Mutations in a minibinder against lipoprotein LppV from Nocardiaceae

Target, LppV: MTRRRNACTTAAILAAVFLGGCMSNTPEPYEGEHRPRGKADSEIVAEQTAMRFEELKQREGRQSTVEPAFERMQEDIKAAISALVPGLEWSTTRTRSESPCDEPYSNTPGLNVKLVPFSSDAPIPADRWRAVLEAVNSIAVANGFDGTDLNSENAERRQVSFRDPDGGRILLGAGGRTALMITTGCYLR

Starting binder, 67 residues: MSEYNLYEKFFFLYFEFQSTSSSKNSKKLLNKLKELLENFEYWSDSDVYEEFKEIVEEIEKEVKKKK

Structure prediction before any mutation:
């Protein structure tokens, strides 16, 4: 967050339009096809940004509690997986980072923290995947994340994600290698 | 707005790369990451751009090793 806030604020005030899917770029050439009557799009965006900023103010200071808790959760998940898959060793080549929040907080000064990402060249074998998923689900639920019934699981690729109420995310993938990436929810610093 | 969505999309593609052992899928994911990096450069957040550039360089080395 330290250096990025100013740049993000500037970039986040992009005009008016919108609300599009953002993935492959902004291909909305006729940008929201003329809005009907009512407020200008820039006014609507500003009102929603103020509302979302107020939501973040109501949980101000929470990042300092959440981040260490998520670090403990990450260690618990790594340990549980290693216990269930002997020989799986975690490594990383990256460090902690921060980024502007995704929708609906994208025009606010809020930040997500990306914890140190971990991976292993060892796969989680198919016959261990259910046991791993149950263990990770138990840890995630204990830390306030959605349970398995609400999670996105892709059994073909053996991927799962969990979300918490503030937009935190756990991503676990086991499709030949193993990857664990955890992001906090959106908070003001 | 679209710049912030590119951050999450980049990290998800990076996650998929980190979880696959398929040489073909790794190459496809690398190409997608390179395309996103080119878009991101236009928005000039230099610290995040440099981090993403380092990730792509790391991934390129890994993909070349598999050839």
């Amino acid at each position: 967050m330290t250096r990025r806030r100013n740049a993000c604020t500037t970039a986040a005030i992009l005009a008016a339009v919108f609300l599009g899917g953002c993935m492959s770029n902004t291909p909305e050439p006729y940008e929201g096809e003329h809005r009907p009557r009512g407020k200008a799009d820039s006014e609507i965006v500003a009102e929603q940004t103020a509302m979302r900023f107020e939501e973040l103010k109501q949980r101000e200071g929470r990042q300092s509690t959440v981040e260490p808790a998520f670090e403990r959760m990450q260690e618990d998940i790594k340990a549980a997986i290693s216990a269930l898959v002997p020989g799986l060793e975690w490594s990383t080549t990256r460090t902690r980072s921060e980024s502007p929040c995704d929708e609906p907080y994208s025009n606010t000064p809020g930040l997500n923290v990306k914890l140190v990402p971990f991976s292993s060249d060892a796969p989680i074998p198919a016959d261990r995947w259910r046991a791993v998923l149950e263990a990770v689900n138990s840890i995630a639920v204990a830390n306030g994340f959605d349970g398995t019934d609400l999670n996105s699981e892709n059994a073909e690729r053996r991927q799962v994600s969990f979300r918490d109420p503030d937009g935190g995310r756990i991503l676990l993938g086991a499709g030949g290698r193993t990857a664990l990436m955890i992001t906090t929810g959106c908070y003001l610093r | 707005m679209s710049e912030y969505n590119l951050y999450e999309k980049f990290f998800f593609l990076y996650f998929e790369f980190q979880s696959t052992s398929s040489s073909k899928n790794s190459k496809k994911l690398l190409n997608k990451l390179k395309e996103l990096l080119e878009n991101f450069e236009y928005w000039s957040d230099s610290d995040v751009y440099e981090e993403f550039k380092e990730i792509v360089e790391e991934i390129e080395k890994e993909v070349k090793k598999k050839k």

All structures and binding outcomes described here were computed, not measured.

1. The first binder mutant was Asn5Asp+Lys9Glu+Glu51Arg. Loop residue Asn5 had grazed target Asp102 and Glu103, Lys9 in helix 1 had no stable contact, and Glu51 in helix 3 had hydrogen-bonded to target Ser97. The combination greatly weakened predicted affinity, and no reliable pose emerged. An added acid beside the target's acidic loop may have been repelled, but the three charge changes could not be separated.

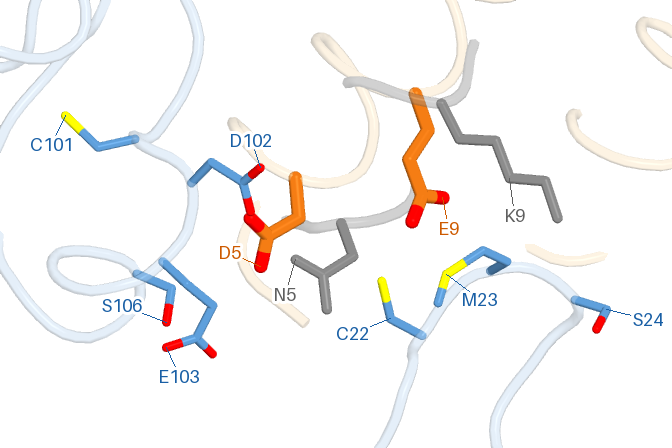
Asn5Asp+Lys9Glu overlaid on the starting pose near target Asp102 and Glu103, with old side chains gray, new ones orange and target residues blue. The close-ups each come from a single predicted structure, whose polar contacts are dashed; the text goes by what most predictions agree on, which may be fewer bonds.

2. Lys66Arg changed a helix 3 residue with no persistent target contact. This mutant was expected to bind more avidly than the starting design and became the parent sequence. The pose shifted, adding backbone hydrogen bonds from binder Gln18 and Ser21 to target Arg177 and Gly175, respectively, while binder Glu62 lost its salt bridge with Arg177. Arg66 itself lay near the like-charged Arg177, so the benefit was probably indirect.

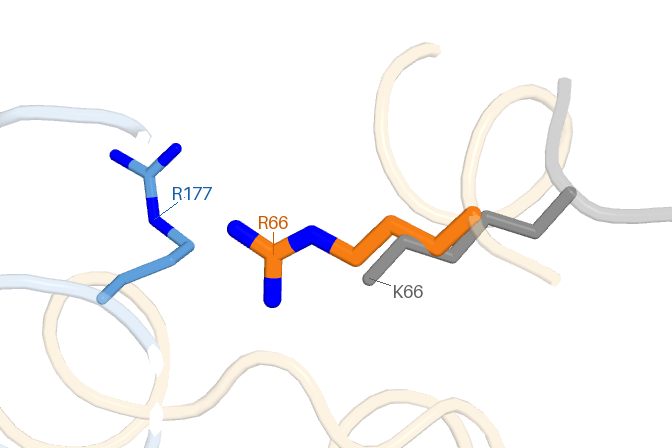
Lys66Arg beside target Arg177.

3. In Tyr14Leu+Leu33Met+Glu51Asp, Tyr14 of helix 1 had packed against target Arg94 and Met181, Leu33 of helix 2 had no lasting contact, and Glu51 now only brushed target Arg94 and Ser97. Predicted binding was far lower, with no dependable pose. Removing the tyrosine side chain was a plausible cause, though not isolated here.

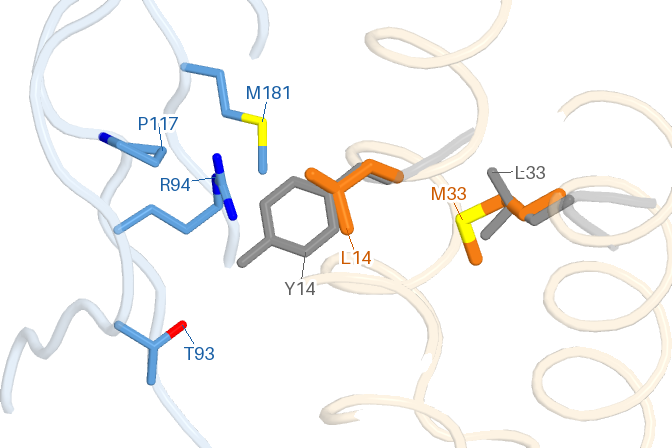
Tyr14Leu+Leu33Met overlaid on the parent pose, with target Arg94 and Met181.

4. Ser19Leu replaced a small helix 1 residue that had rested on target Gly173 and formed backbone hydrogen bonds with Gly175 and Arg177. The modelled interface became weaker. Leu19 packed against target Arg157, Gly173, Ala174, Thr178 and Ala179, and its backbone now bonded to Gly176 and Arg177. The pose moved, costing the binder its Ser21 bond to Gly175 and its Glu8 packing on Asp102. The extra bulk apparently disturbed a close backbone fit.

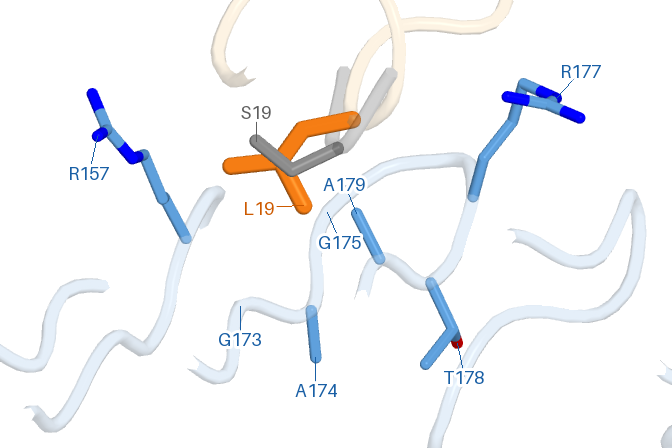
Ser19Leu among target Arg157, Gly173, Ala174, Thr178 and Ala179.

5. Tyr7Phe+Gln18Ile+Glu51Ala altered two helix 1 residues along with the lightly engaged Glu51. Tyr7 had lain against target Ser99 and Pro100, while Gln18 had packed on target Ser119 and Met181 besides bonding to Arg177. Computed affinity fell sharply, and the binder could not be placed with confidence. Isoleucine, which branches close to the backbone, may have fitted poorly, but either other mutation could have contributed.

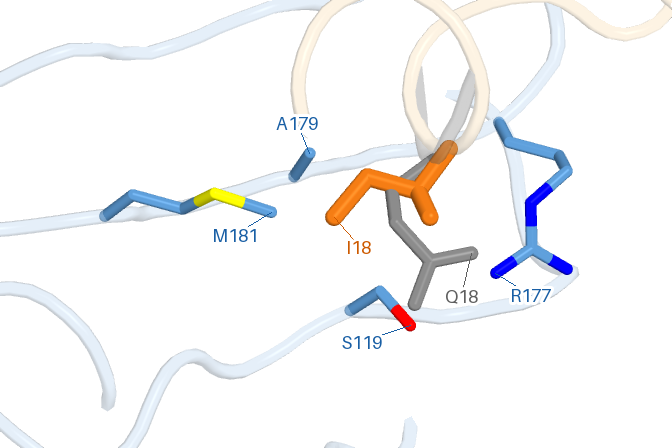
Gln18Ile overlaid on the parent pose, with target Ser119, Arg177 and Met181.

6. Tyr14Phe removed only the hydroxyl from the ring that had packed on target Arg94 and Met181. The mutant was predicted to bind far less avidly than the parent sequence and had no trustworthy pose. Together with mutant 3, this suggested a need for tyrosine itself, although the packing contacts did not explain why the hydroxyl mattered.

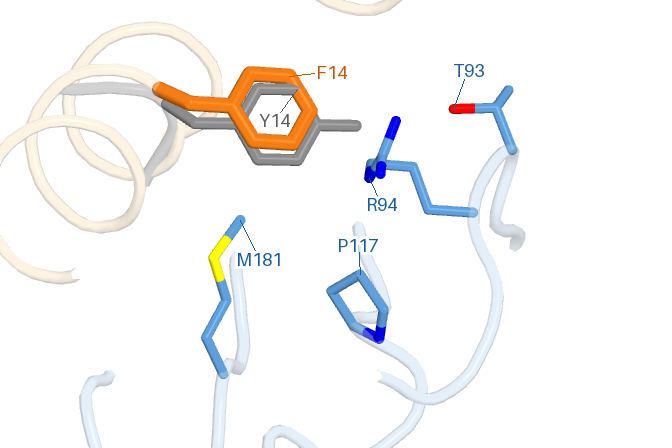
Tyr14Phe overlaid on the parent pose near target Arg94 and Met181.

7. Next came Glu8Val+Phe12Tyr+Glu58Lys. In helix 1, Glu8 had formed salt bridges with target Lys114 and Arg169 while lying against the like-charged Asp102, and Phe12 had packed on target Leu171. Glu58 of helix 3 had hydrogen-bonded to target Thr93. Modelled binding was much lower, and no convincing pose remained. Removing two acids that faced a surface rich in basic residues offered a likely, but unseparated, explanation.

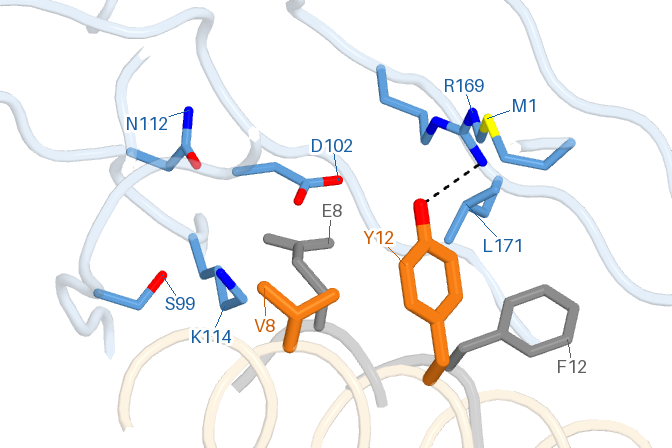
Glu8Val+Phe12Tyr near target Asp102, Lys114, Arg169 and Leu171.

8. Gln18Trp put a large aromatic side chain where glutamine had fitted against target Ser119 and Met181. Under this mutation the predicted interface became far weaker, without a well-defined pose. The indole was probably too bulky for a position whose backbone lay within hydrogen-bonding distance of target Arg177.

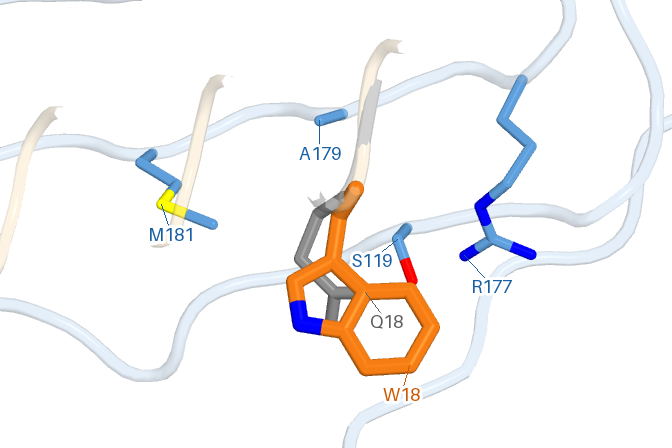
Gln18Trp overlaid on the parent pose near target Ser119, Arg177 and Met181.

9. Phe17Trp+Gln18Phe+Ile55Asp changed the same glutamine, its neighbor Phe17, which had skimmed target Arg177, and Ile55 of helix 3, which had packed on target Arg94. The set severely reduced predicted affinity and yielded no reliable pose. Crowding at position 18 would agree with mutant 8, though enlarging residue 17 or losing the nonpolar Ile55 could also have mattered.

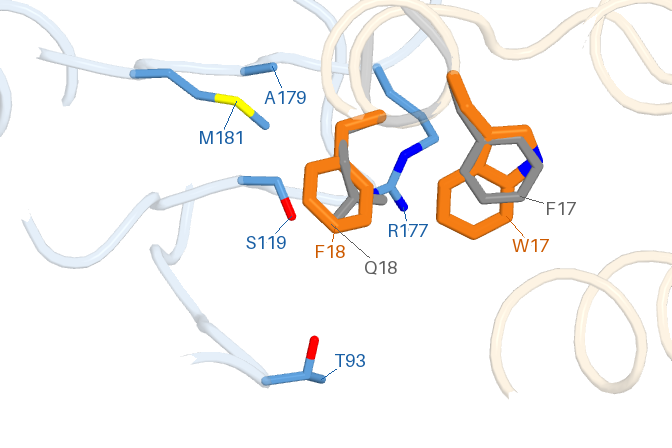
Phe17Trp+Gln18Phe overlaid on the parent pose near target Ser119, Arg177 and Met181.

10. In Phe11Leu+Gln18Ser+Ile55Leu, Phe11 of helix 1 had packed against target Lys114 and Met181, Gln18 against Ser119 and Met181, and Ile55 against Arg94. The mutant was expected to bind much less avidly than the parent sequence, and its placement was uncertain. Shrinking two residues that covered Met181 may have left a gap, but no single mutation could be blamed.

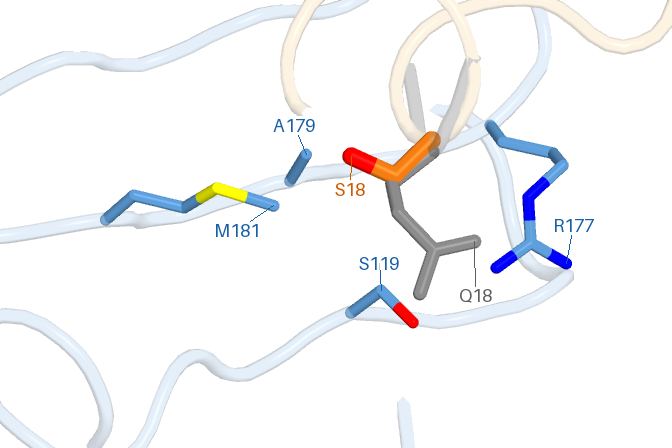
Gln18Ser overlaid on the parent pose beside target Ser119 and Met181.

11. Phe12Ala removed the ring that had rested on target Leu171. Predicted binding stayed about level, and the parent sequence was retained. Ala12 made no stable contact. Binder Tyr14 gained packing on target Pro117, while binder Glu8 left the like-charged Asp102. Either the ring had contributed little or these adjustments offset its loss.

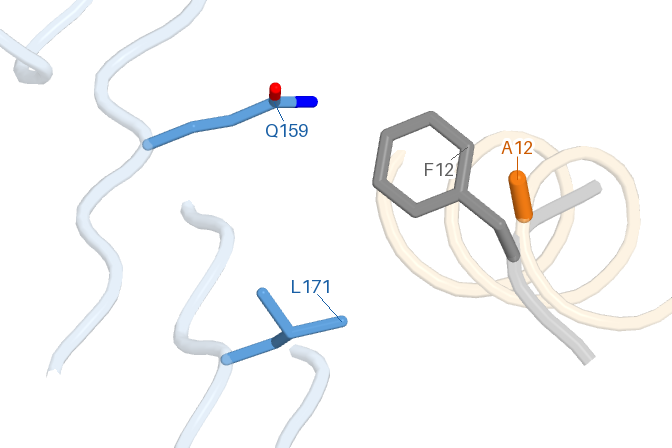
Phe12Ala near target Gln159 and Leu171.

12. Tyr4Trp+Phe11Leu+Glu58Ile replaced a loop tyrosine that had packed on target Pro100 and Ser106, the phenylalanine against target Lys114 and Met181, and the hydrogen-bond partner of target Thr93. The computed interface became much weaker, leaving no credible pose. Phe11Leu recurred from mutant 10, and Glu58 was lost as in mutant 7, making both suspect without isolating either.

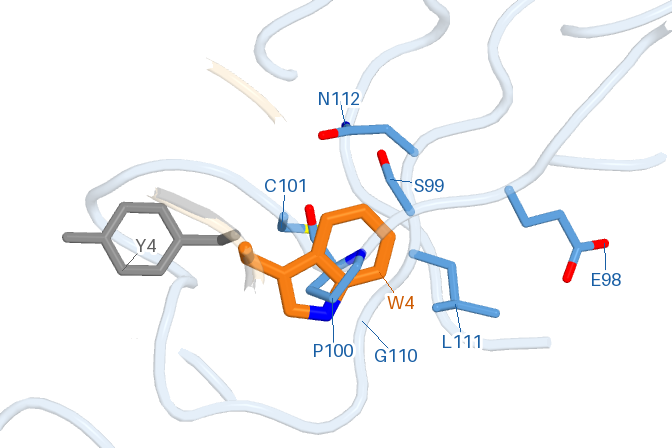
Tyr4Trp overlaid on the parent pose near target Ser99 and Pro100.

13. Ser2Asn+Phe11Asp+Gln18Leu changed a loop serine with no steady contact, along with Phe11 at target Lys114 and Gln18 at target Ser119, both also touching Met181. The combination improved predicted affinity and became the parent sequence. Asp11 formed a salt bridge with Lys114, Leu18 kept the glutamine's packing and backbone bond, and Asn2 remained unengaged. In the shifted pose, binder Glu8 stopped packing on target Asp102, packed on Arg169 and gained a salt bridge with Arg163, while binder Val48 reached target Ser99. Charge pairing at position 11 and a nonpolar residue of similar size at 18 may both have helped, but neither was tested alone.

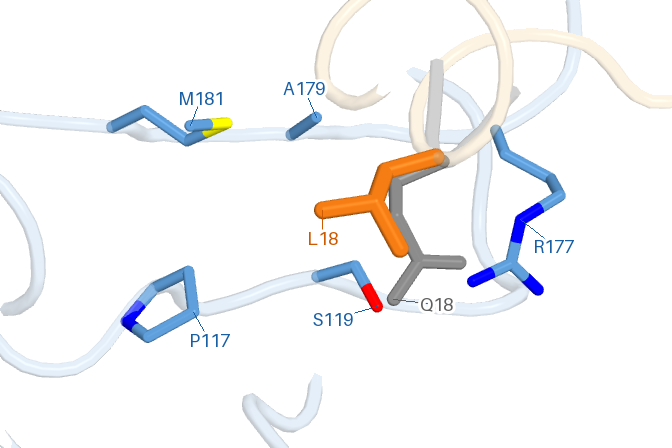
Gln18Leu among target Ser119, Arg177, Ala179 and Met181.

14. Val48Tyr enlarged the helix 3 residue that now packed on target Ser99. This mutant was predicted to bind less avidly than the parent sequence. Tyr48 reached both Ser99 and Pro100, but binder Asn5 lost its packing on target Asp102, and binder Glu51 lost a salt bridge it had acquired with target Lys114. The ring seemingly gained contact at the expense of more useful interactions.

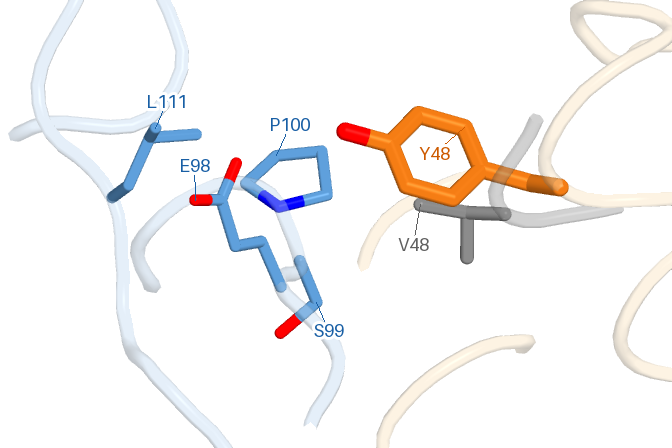
Val48Tyr against target Ser99 and Pro100.

15. Leu6His+Tyr7Trp+Phe12Tyr lay entirely in helix 1. Leu6 had grazed target Asp102, Tyr7 had packed on Ser99, Pro100 and Asp102, and Phe12 on Leu171. Modelled binding was lower. His6 remained peripheral, Trp7 lost Ser99 but gained a backbone hydrogen bond to Asp102, and Tyr12 only brushed target Gln159, Arg169 and Leu171. Binder Asn5 gained packing on target Glu103, but the Glu51 salt bridge with Lys114 disappeared again. That loss, shared with mutant 14, may have contributed.

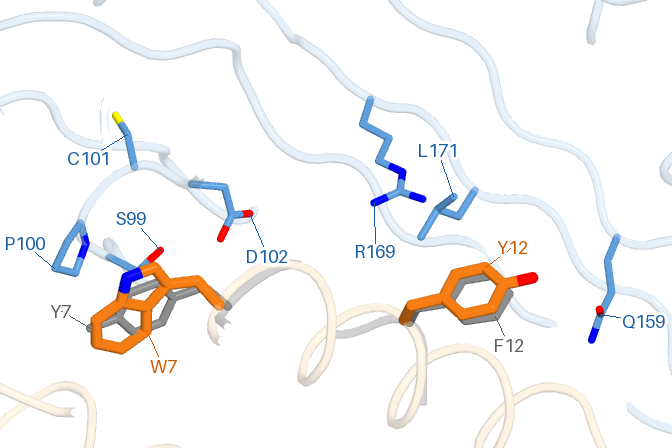
Tyr7Trp+Phe12Tyr near target Pro100, Asp102 and Leu171.

The best design was mutant 13, carrying Ser2Asn+Phe11Asp+Gln18Leu+Lys66Arg. It was predicted to bind far better than the starting design, with a confidently modelled interface.

Final binder: MNEYNLYEKFDFLYFEFLSTSSSKNSKKLLNKLKELLENFEYWSDSDVYEEFKEIVEEIEKEVKKRK

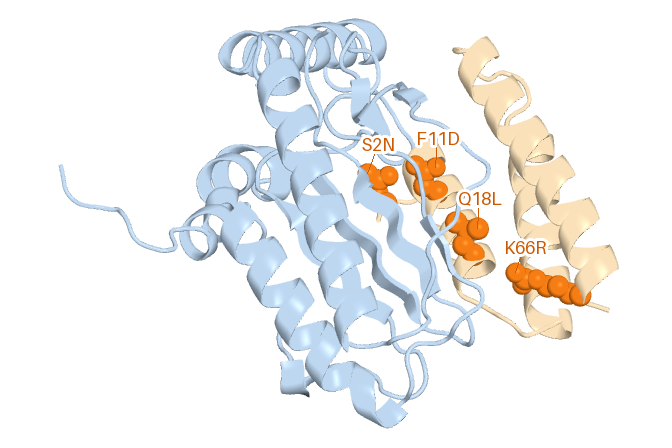
The final complex, with the target pale blue, the binder pale orange and side chains differing from the start shown as orange spheres.

The predictions favored a binder whose first helix lay across the target's strands. Binder Phe15, never mutated, covered target Gln159, Leu171, Leu172, Gly173, Ala179 and Met181, and Tyr7 packed on Ser99, Pro100 and Asp102. Position 14 called for tyrosine against target Arg94 and Met181. Position 18 suited a medium-sized side chain such as leucine or glutamine, and a small residue at 19 let the backbones of binder Ser19 and Ser21 pair with the target's Gly175 to Arg177 loop. The ring at position 12 appeared dispensable.

Around this center, the models favored binder acids facing target bases: Glu8 with Arg163 and Arg169, Asp11 and Glu51 with Lys114, and Glu54 and Glu58 with Arg94. Compact Val48 and Ile55 added packing from helix 3, and arginine was preferred to lysine at 66, probably indirectly. The predictions argued against removing the Tyr14 hydroxyl and against added bulk at 18, 19 or 48, even where a larger side chain touched more of the target. Replacing Glu8, Glu51 or Glu58 also looked risky, although those mutations were only tried in combination.